# Designing a Two-Helix Minibinder Against a CheY-like Receiver Domain

What does a binder do with an exposed tryptophan? Near the end of this target's chain, one sits on a helix beside a methionine, offering a broad aromatic surface to whatever docks there. The target is the CheY-like receiver domain of a bacterial response regulator, and the binder is a 68-residue minibinder.

Target sequence: MMENKKILIVDDEPPILRLLSQVFTKAGYEVFTAENARDALKIIEENNIMVMFFDLNMPVMNGMELCKRVKSIKPMSIIYAITGYASLFELSECLDVGFEDYFKKPVNVSTLLKTAESAFEKVNRWKKM

Starting design: NPPLSDEELEALMERRRPILYRENKARLASLGIHELSDEQDRKIKKMGEEKVRLFVKRYKAEVAAEAQ

Co-folded model of the target and the binder:
């Protein structure tokens, strides 16, 4: 069976979505993008996506609330936070909510690529248990 | 906001442990494993403990970086 290399990126800033989509697509991933939590939830319902990156600062439903929602329905998912600014309290809340890790903007492309690679190694390991 | 005290950080870790266990159990259940062997139970507990340890390390690194 072919390896599932689907990534979802959620951020309300279209230039960030374009940048990260190009980076992950060039690396061989199938990339889905959403500009808000509602569209993200639709994509998650319609596709089997195990690895996701959420911007925290989004209107209506922020990335923390989105992560909580997704983890309740898809607890095996691996979700990373991307944030422009974070207090130490917000960072501790991010990890408490269920994010696998977090990254401050401006994002380091090399770091995100290594992160995605590690995430899919975890997914493959779970399939062998 | 000030950094979490050691006691607050420990309380957070204690809150996370059972949640991580349930998440990993749900992950195995999604793969058809609904009753855990002793080995599987040990593995998901170990995975949860490693994640708690990395959380603490990551948090303390951020505290140190902000102190500069």
């Amino acid at each position: 069976m072919m390896e599932n290399k689907k990534i979802l990126i959620v951020d309300d800033e279209p230039p960030i979505l374009r940048l990260l989509s190009q980076v992950f697509t060039k690396a061989g991933y199938e990339v889905f993008t959403a500009e808000n939590a509602r569209d993200a939830l639709k994509i998650i319902e319609e596709n089997n996506i195990m690895v996701m990156f959420f911007d925290l600062n989004m209107p209506v439903m922020n990335g923390m609330e989105l992560c909580k929602r997704v983890k309740s329905i898809k607890p095996m998912s691996i979700i990373y936070a991307i944030t422009g600014y974070a207090s130490l309290f917000e960072l501790s809340e991010c990890l408490d909510v269920g994010f696998e890790d977090y990254f401050k903007k401006p994002v380091n492309v090399s770091t995100l690529l290594k992160t995605a690679e590690s995430a899919f190694e975890k997914v493959n390991r779970w399939k062998k248990m | 906001n000030p950094p979490l005290s050691d006691e607050e950080l420990e309380a957070l870790m204690e809150r996370r442990r059972p949640i991580l266990y349930r998440e990993n159990k749900a992950r195995l259940a999604s793969l058809g494993i609904h009753e855990l062997s002793d080995e599987q139970d040990r593995k998901i507990k170990k995975m949860g403990e490693e994640k708690v340890r990395l959380f603490v390390k990551r948090y303390k690194a951020e505290v140190a970086a902000e102190a500069q």

The tryptophan is W126 and its neighbor is M129. Around them lie three other kinds of surface: a greasy helical stretch (L88, F89, L91, L95) with S92 among it, an acidic group (D96, E100, D101), and a basic residue, K71. In the starting design, helix 1 and helix 2 of the binder both reach this site. Every structure and every binding outcome described here comes from a prediction model, not from an experiment, so whether any of these designs really binds is unknown.

Each step below is compared with the best design so far, which at first is the starting design.

## M47L

Problem: Binder residue M47, on helix 2, rests against target W126. The substitution M47L swaps one greasy side chain for a shorter, branched one. Is the variant predicted to improve on the best design so far?

Solution: No, the prediction is a step backward, and M47 stays. The model finds no placement it trusts for the variant, so there are no new contacts to compare. A likely reason is that leucine lacks methionine's long, flexible reach toward the tryptophan.

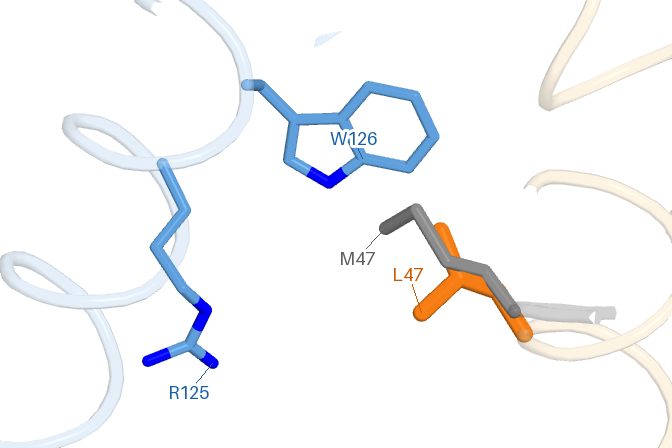
Close-up of M47L, with the old side chain in gray, the new one in orange and target residues R125 and W126 in blue. The close-ups each come from a single predicted structure, whose polar contacts are dashed; some don't hold up in repeat predictions, and the text doesn't count them.

## Q40I

Problem: Q40, on helix 2 of the binder, only grazes target M129. Q40I replaces a polar side chain with a greasy one. Would you classify it as affinity-enhancing, affinity-reducing or neutral?

Solution: Affinity-reducing, by prediction, so Q40 is kept. Again the variant has no reliably modelled pose. The original contact is so slight that it does not explain the loss.

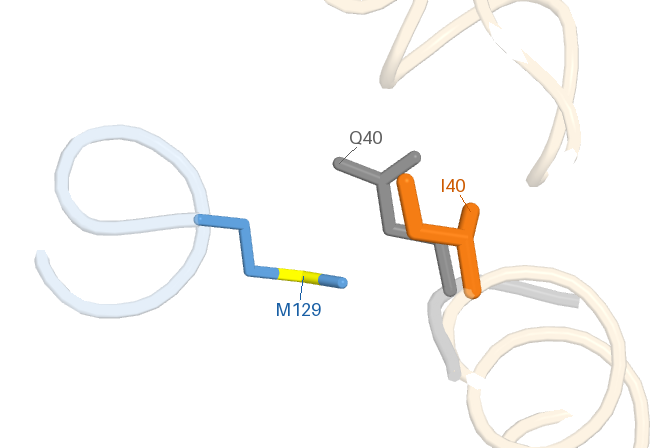
Close-up of Q40I, with the variant laid onto the earlier design's pose and target residue M129 drawn.

## R27L

Problem: R27, on helix 1, packs on target M76 and W126, and its side chain hydrogen-bonds to the backbone of M76. It also sits close to K71, which carries the same charge. R27L removes both the charge and the hydrogen bonding. Is predicted binding diminished?

Solution: Yes, the model expects it to be diminished, and R27 remains. No dependable pose emerges for the leucine version. Losing the polar end of arginine probably costs more than easing the repulsion from K71 gains.

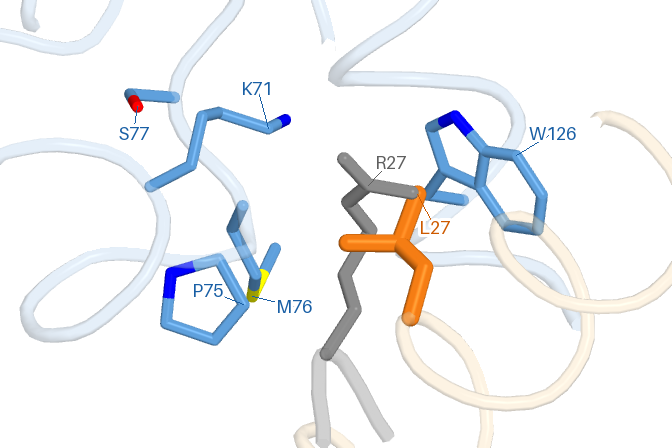
Close-up of R27L, with target residues K71, P75, M76, S77 and W126 drawn.

## M47S

Problem: This step returns to M47 and its contact with target W126, now with a small, polar replacement. Is M47S predicted to be a stronger binder than the best design so far?

Solution: No, it is predicted to be weaker, and M47 stays in place. The model cannot settle the variant with confidence. Serine is too short and too polar to replace methionine's greasy contact, which probably contributes; like leucine, it gives up methionine's length.

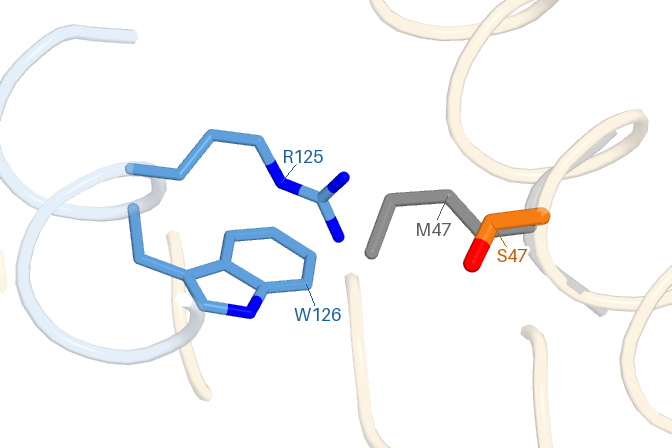
Close-up of M47S, with the variant laid onto the earlier design's pose and target residues R125 and W126 drawn.

## L28Y

Problem: L28, on helix 1 of the binder, packs on both W126 and M129 of the target. L28Y brings in an aromatic ring with a hydroxyl group. Can the variant out-bind the best design so far, in the model's view?

Solution: No, it is predicted to fall short, so L28 is retained. There is no trustworthy pose from which to read new contacts. One possible reason is size: tyrosine is bulkier than leucine and may not fit the same space.

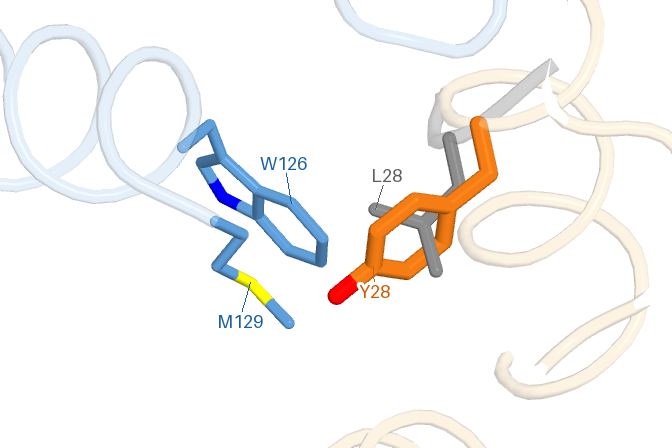
Close-up of L28Y, with the variant laid onto the earlier design's pose and target residues W126 and M129 drawn.

## K51Y

Problem: K51, on helix 2, forms a salt bridge with target E100. K51Y trades that charge for an aromatic ring with a hydroxyl. Is predicted binding higher or lower after the substitution?

Solution: Higher, and by a large margin in the prediction. K51Y is carried forward in the new best design. The Y51 side chain hydrogen-bonds to the backbone of E100 and packs on that residue. The whole pose also shifts: binder L4 now reaches L88, R15 hydrogen-bonds to S92, and R16 turns from D96 to the backbone of F99. Tyrosine can combine ring packing with a hydrogen bond, which may help, though the shift means the gain need not come from this position alone.

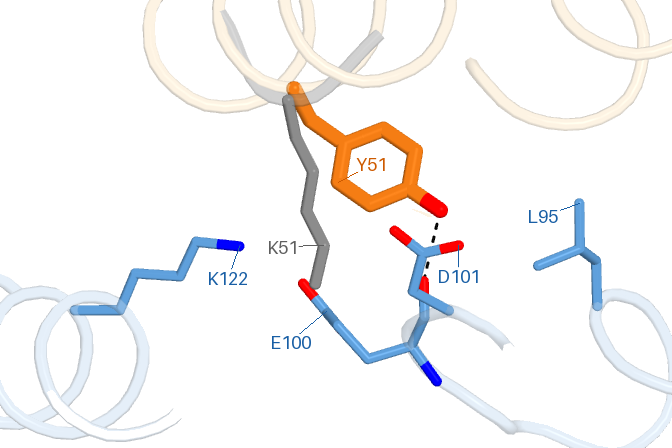
Close-up of K51Y, with the old binder laid onto the new pose and target residues L95, E100, D101 and K122 drawn.

## K43F

Problem: K43, on helix 2 of the binder, packs on target M129. K43F puts a large, uncharged ring there. Does the model see an improvement over the best design so far?

Solution: No, it predicts a step backward, and K43 stays. F43 touches R125 as well as M129, but nearby contacts with M129 suffer: Q40 loses its hydrogen bond to that residue's backbone, and I44 no longer packs on it. The ring's bulk may disturb its neighbors more than its own contact repays.

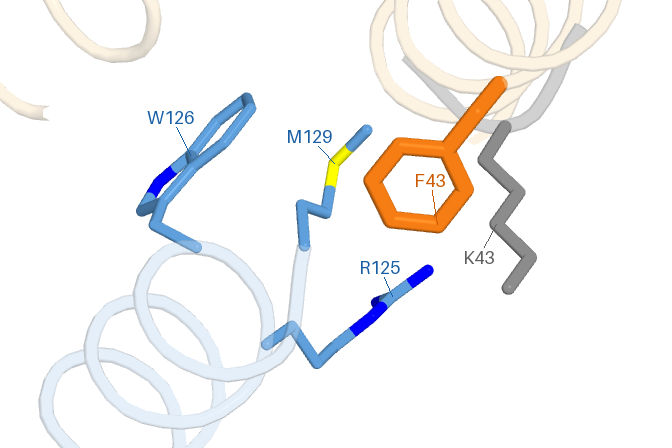
Close-up of K43F, with target residues R125, W126 and M129 drawn.

## R16W

Problem: R16, on helix 1, now packs on target L95, and its side chain hydrogen-bonds to the backbone of F99. R16W exchanges this charged chain for the largest aromatic one. Is it affinity-enhancing, affinity-reducing or neutral?

Solution: Strongly affinity-reducing, according to the prediction, so R16 stays. The model has no confident placement for this variant. The bulky ring may not be accommodated with the rest of the binder as it stands.

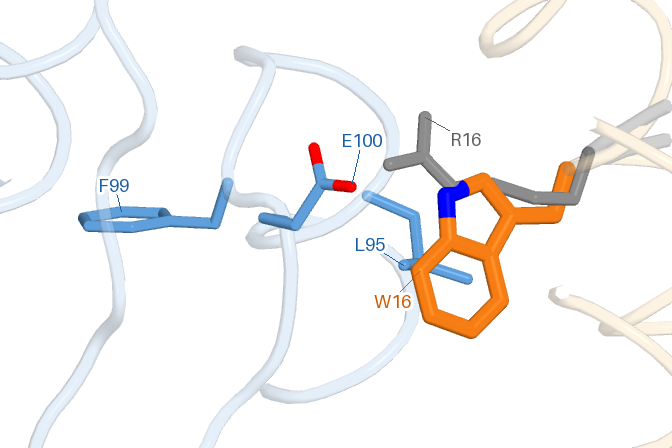
Close-up of R16W, with target residues L95, F99 and E100 drawn.

## R16W with E23H

Problem: This step makes two substitutions on helix 1 together. R16 has the contacts just described, while binder E23 sits close to target E100, which has the same negative charge. R16W is paired with E23H. Is predicted binding diminished in the double variant?

Solution: No, it is predicted to be enhanced, and both substitutions are carried forward. W16 packs on L91, S92 and L95 and hydrogen-bonds to S92. H23 packs on G98, and its side chain hydrogen-bonds to the backbone of L95 and D96. Elsewhere, I19 gains L95 and R22 gains a salt bridge with D96. Removing the like charge beside E100 plausibly helps. R16W alone fared far worse, so the tryptophan cannot take the credit by itself, and E23H has not been tried alone.

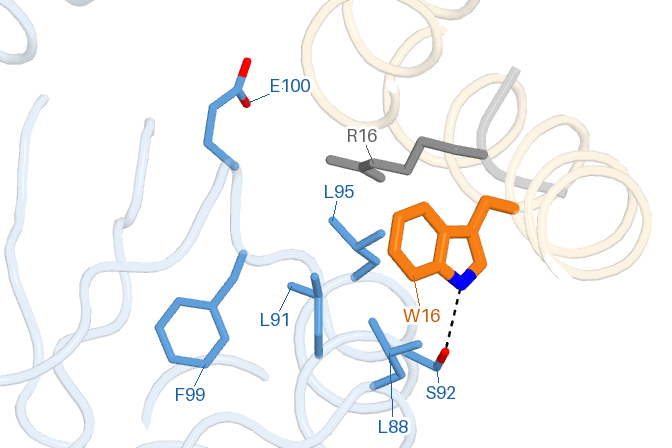
Close-up of the R16W site in the double variant, with target residues L88, L91, S92, L95, F99 and E100 drawn.

## K57R

Problem: K57, on helix 2 of the binder, has no steady contact with the target. K57R keeps the positive charge and changes only the shape of the side chain. Is this variant predicted to be a stronger binder than the best design so far?

Solution: No, the two are predicted to be about equivalent, and K57 is kept. R57 finds no steady contact either. A like-for-like change away from the interface would be expected to matter little.

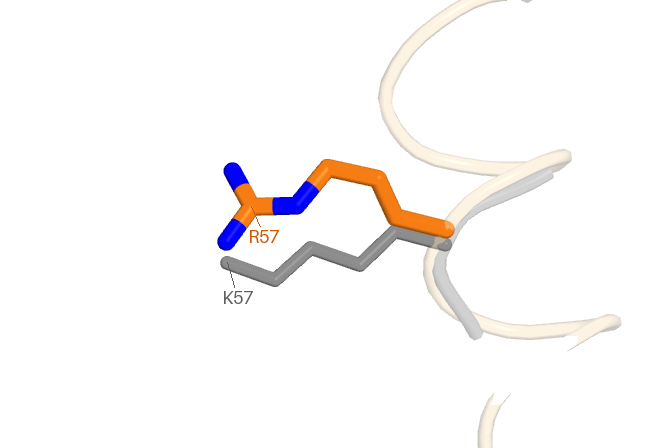
Close-up of K57R, where no target residue is close enough to be drawn.

## H23Q

Problem: H23 packs on target G98, and its side chain hydrogen-bonds to the backbone of L95 and D96. H23Q keeps a polar side chain but loses the ring. Can it out-bind the best design so far?

Solution: No, it is predicted to fall far short, so H23 stays. Q23 keeps the hydrogen bond to the D96 backbone but loses the one to L95 and the packing on G98. The flexible, ringless glutamine probably makes a poorer substitute for histidine's combined contacts.

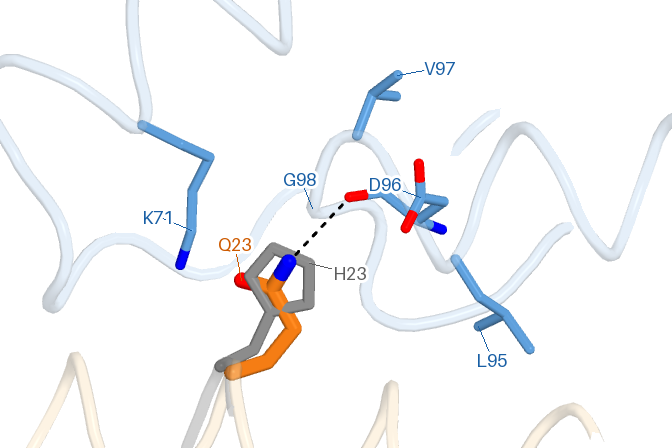
Close-up of H23Q, with target residues K71, L95, D96, V97 and G98 drawn.

## I44V

Problem: I44, on helix 2 of the binder, packs on target W126. I44V trims the side chain by one carbon. Is predicted binding higher or lower afterward?

Solution: Neither; the model rates the two essentially the same, and I44 is kept. V44 still packs on W126, and R27 picks up a hydrogen bond to the backbone of S77. The likely reason is that valine is still greasy and only slightly smaller.

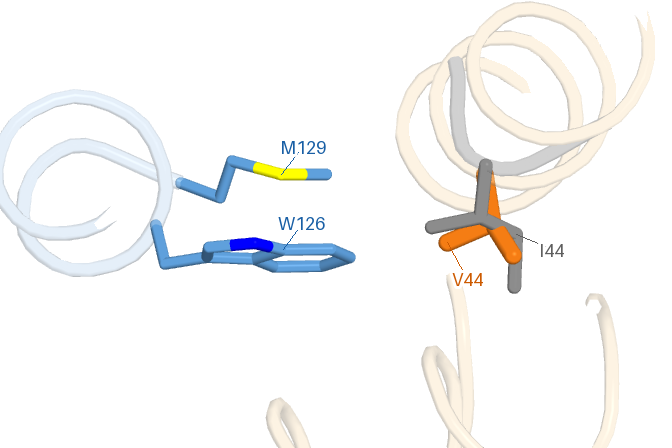
Close-up of I44V, with target residues W126 and M129 drawn.

## I19K

Problem: I19, on helix 1, packs on target L95 and D96. I19K introduces a positive charge next to that aspartate. Is the variant predicted to be an improvement on the best design so far?

Solution: No, the prediction is a large step backward, and I19 stays. K19 does form a salt bridge with D96, but the packing on L95 disappears. The new charge pairing apparently does not repay the lost greasy contact.

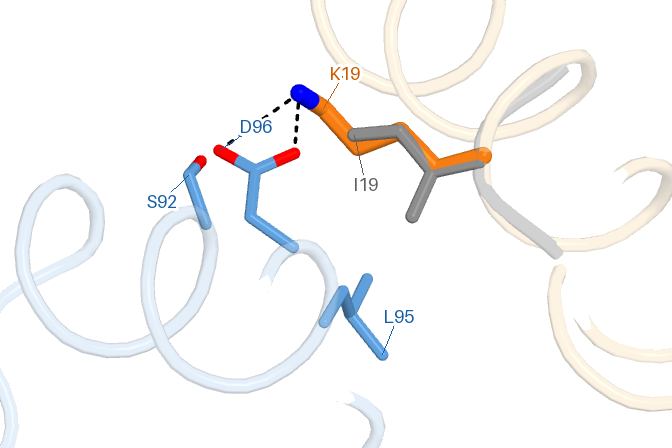
Close-up of I19K, with target residues S92, L95 and D96 drawn.

## F55R

Problem: F55, on helix 2 of the binder, packs on target L88 and L91. F55R replaces the aromatic ring with a long, positively charged chain. Is it affinity-enhancing, affinity-reducing or neutral?

Solution: Affinity-enhancing, by prediction, and F55R is carried forward. R55 still packs on L91 and adds a salt bridge with D101. L4 and L12 gain contact with F89, while Y51 lets go of D101. Arginine's length and charge plausibly suit a spot where a leucine and an aspartate are both in reach.

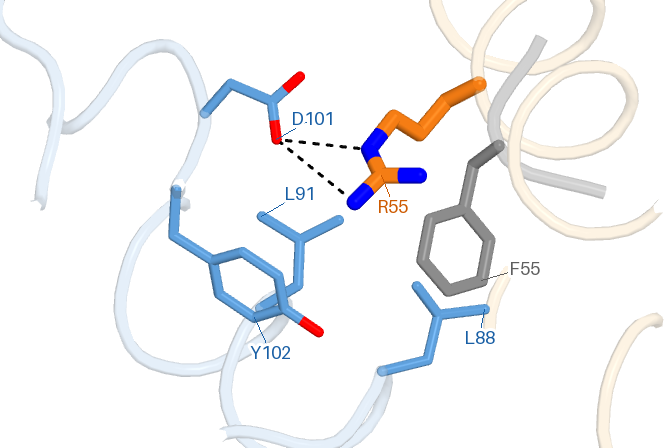
Close-up of F55R, with target residues L88, L91, D101 and Y102 drawn.

## Y51H

Problem: Y51 packs on target L95, and its side chain hydrogen-bonds to the backbone of E100. Y51H substitutes a smaller, more polar ring. Is predicted binding diminished?

Solution: Yes, the model predicts diminished binding, so Y51 stays. H51 keeps the hydrogen bond and packs on E100, but its contact with L95 is gone. R27, L31 and Q40 gain contacts elsewhere, yet these do not make up the difference. Tyrosine's larger, greasier ring is probably the better match for L95.

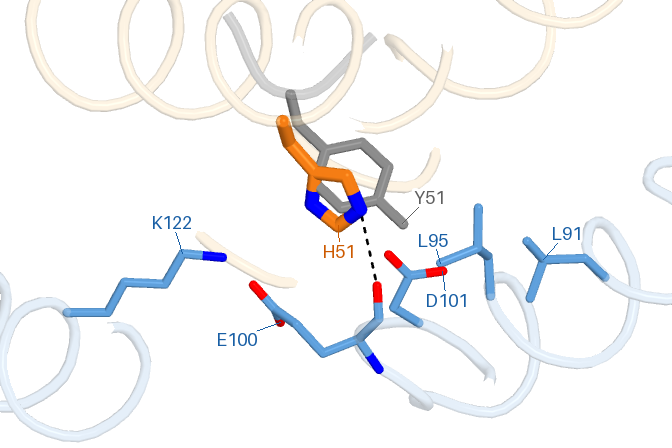
Close-up of Y51H, with target residues L91, L95, E100, D101 and K122 drawn.

## D6E

Problem: D6, near the start of helix 1, has no steady contact with the target. D6E lengthens the side chain and keeps its negative charge. Is the variant predicted to be a stronger binder?

Solution: No, it is predicted to be equivalent, and D6 is kept. E6 makes no steady contact either, so a near-neutral result is unsurprising.

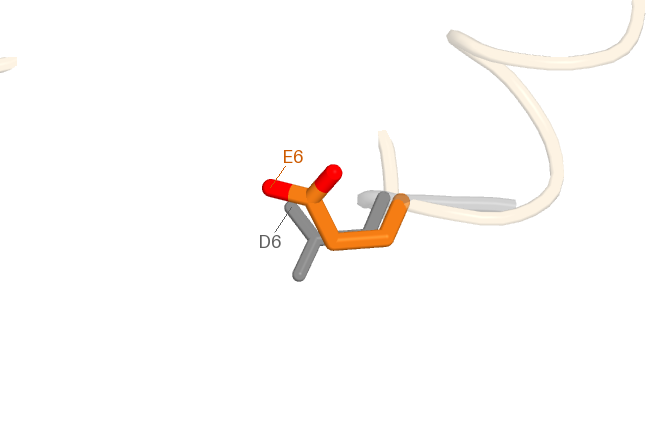
Close-up of D6E, where no target residue is close enough to be drawn.

## K43F, in the later design

Problem: K43 still packs on target M129, but the binder around it has changed since this substitution was first tried. Can K43F out-bind the best design so far?

Solution: No, the prediction is a tie, and K43 stays. F43 now packs on both W126 and M129, M47 reaches R125, and Y51 touches E100. The extra aromatic contact may merely offset the loss of lysine, since the added contacts bring no predicted gain.

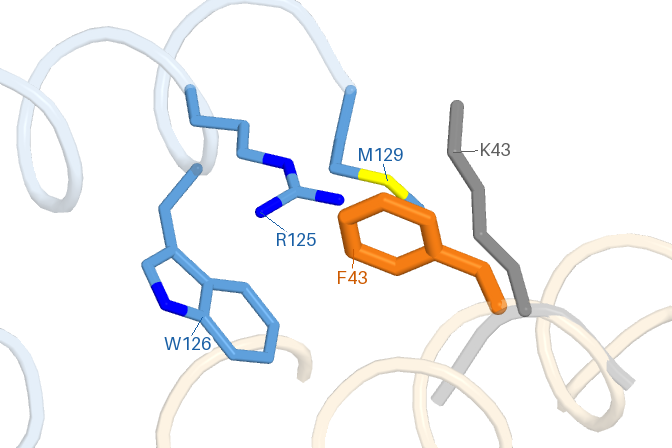
Close-up of K43F in the later design, with target residues R125, W126 and M129 drawn.

## The final design

The best design overall carries K51Y, R16W, E23H and F55R, and it is predicted to bind far better than the starting design.

Final sequence: NPPLSDEELEALMERWRPILYRHNKARLASLGIHELSDEQDRKIKKMGEEYVRLRVKRYKAEVAAEAQ

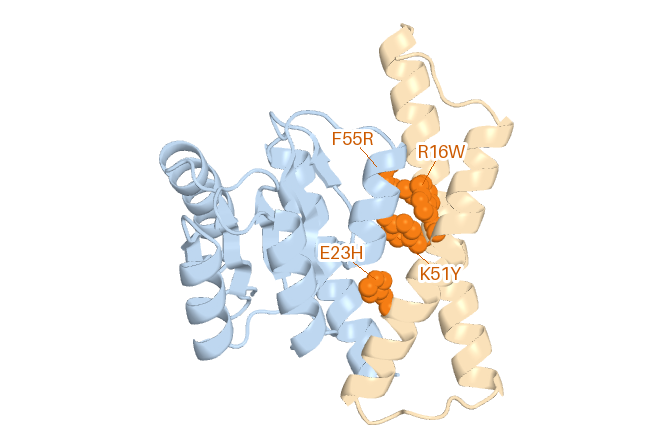
The whole final complex, with the target in pale blue, the binder in pale orange and the side chains that differ from the start shown as orange spheres.

## What this target wants from a binder

Around W126 and M129, the predictions favor keeping the binder's greasy contacts: L28 from helix 1, and I44 and M47 from helix 2. Position 47 seems to want methionine's length, since both leucine and serine fared worse. Position 28 did not tolerate tyrosine, whereas position 44 accepted valine. R27 is best left as arginine, despite its closeness to K71.

Along the leucine-rich helix, the predictions favor a greasy residue at 19 to meet L95; a lysine there lost heavily even with a salt bridge to D96. Tryptophan at 16 is favored only alongside histidine at 23. The share each contributes remains open, though replacing that histidine with glutamine was costly.

At the acidic edge, tyrosine at 51 is favored over both lysine and histidine, as it meets L95 and the backbone of E100. Arginine at 55 is favored over phenylalanine, pairing with D101 while still touching L91.

What should be avoided? The predictions warn against giving up greasy packing for a charge pair alone, and against placing a bulky ring without regard to its neighbors. Phenylalanine at 43 offered no gain in either design. Conservative changes at 6 and 57, away from the target, made little difference.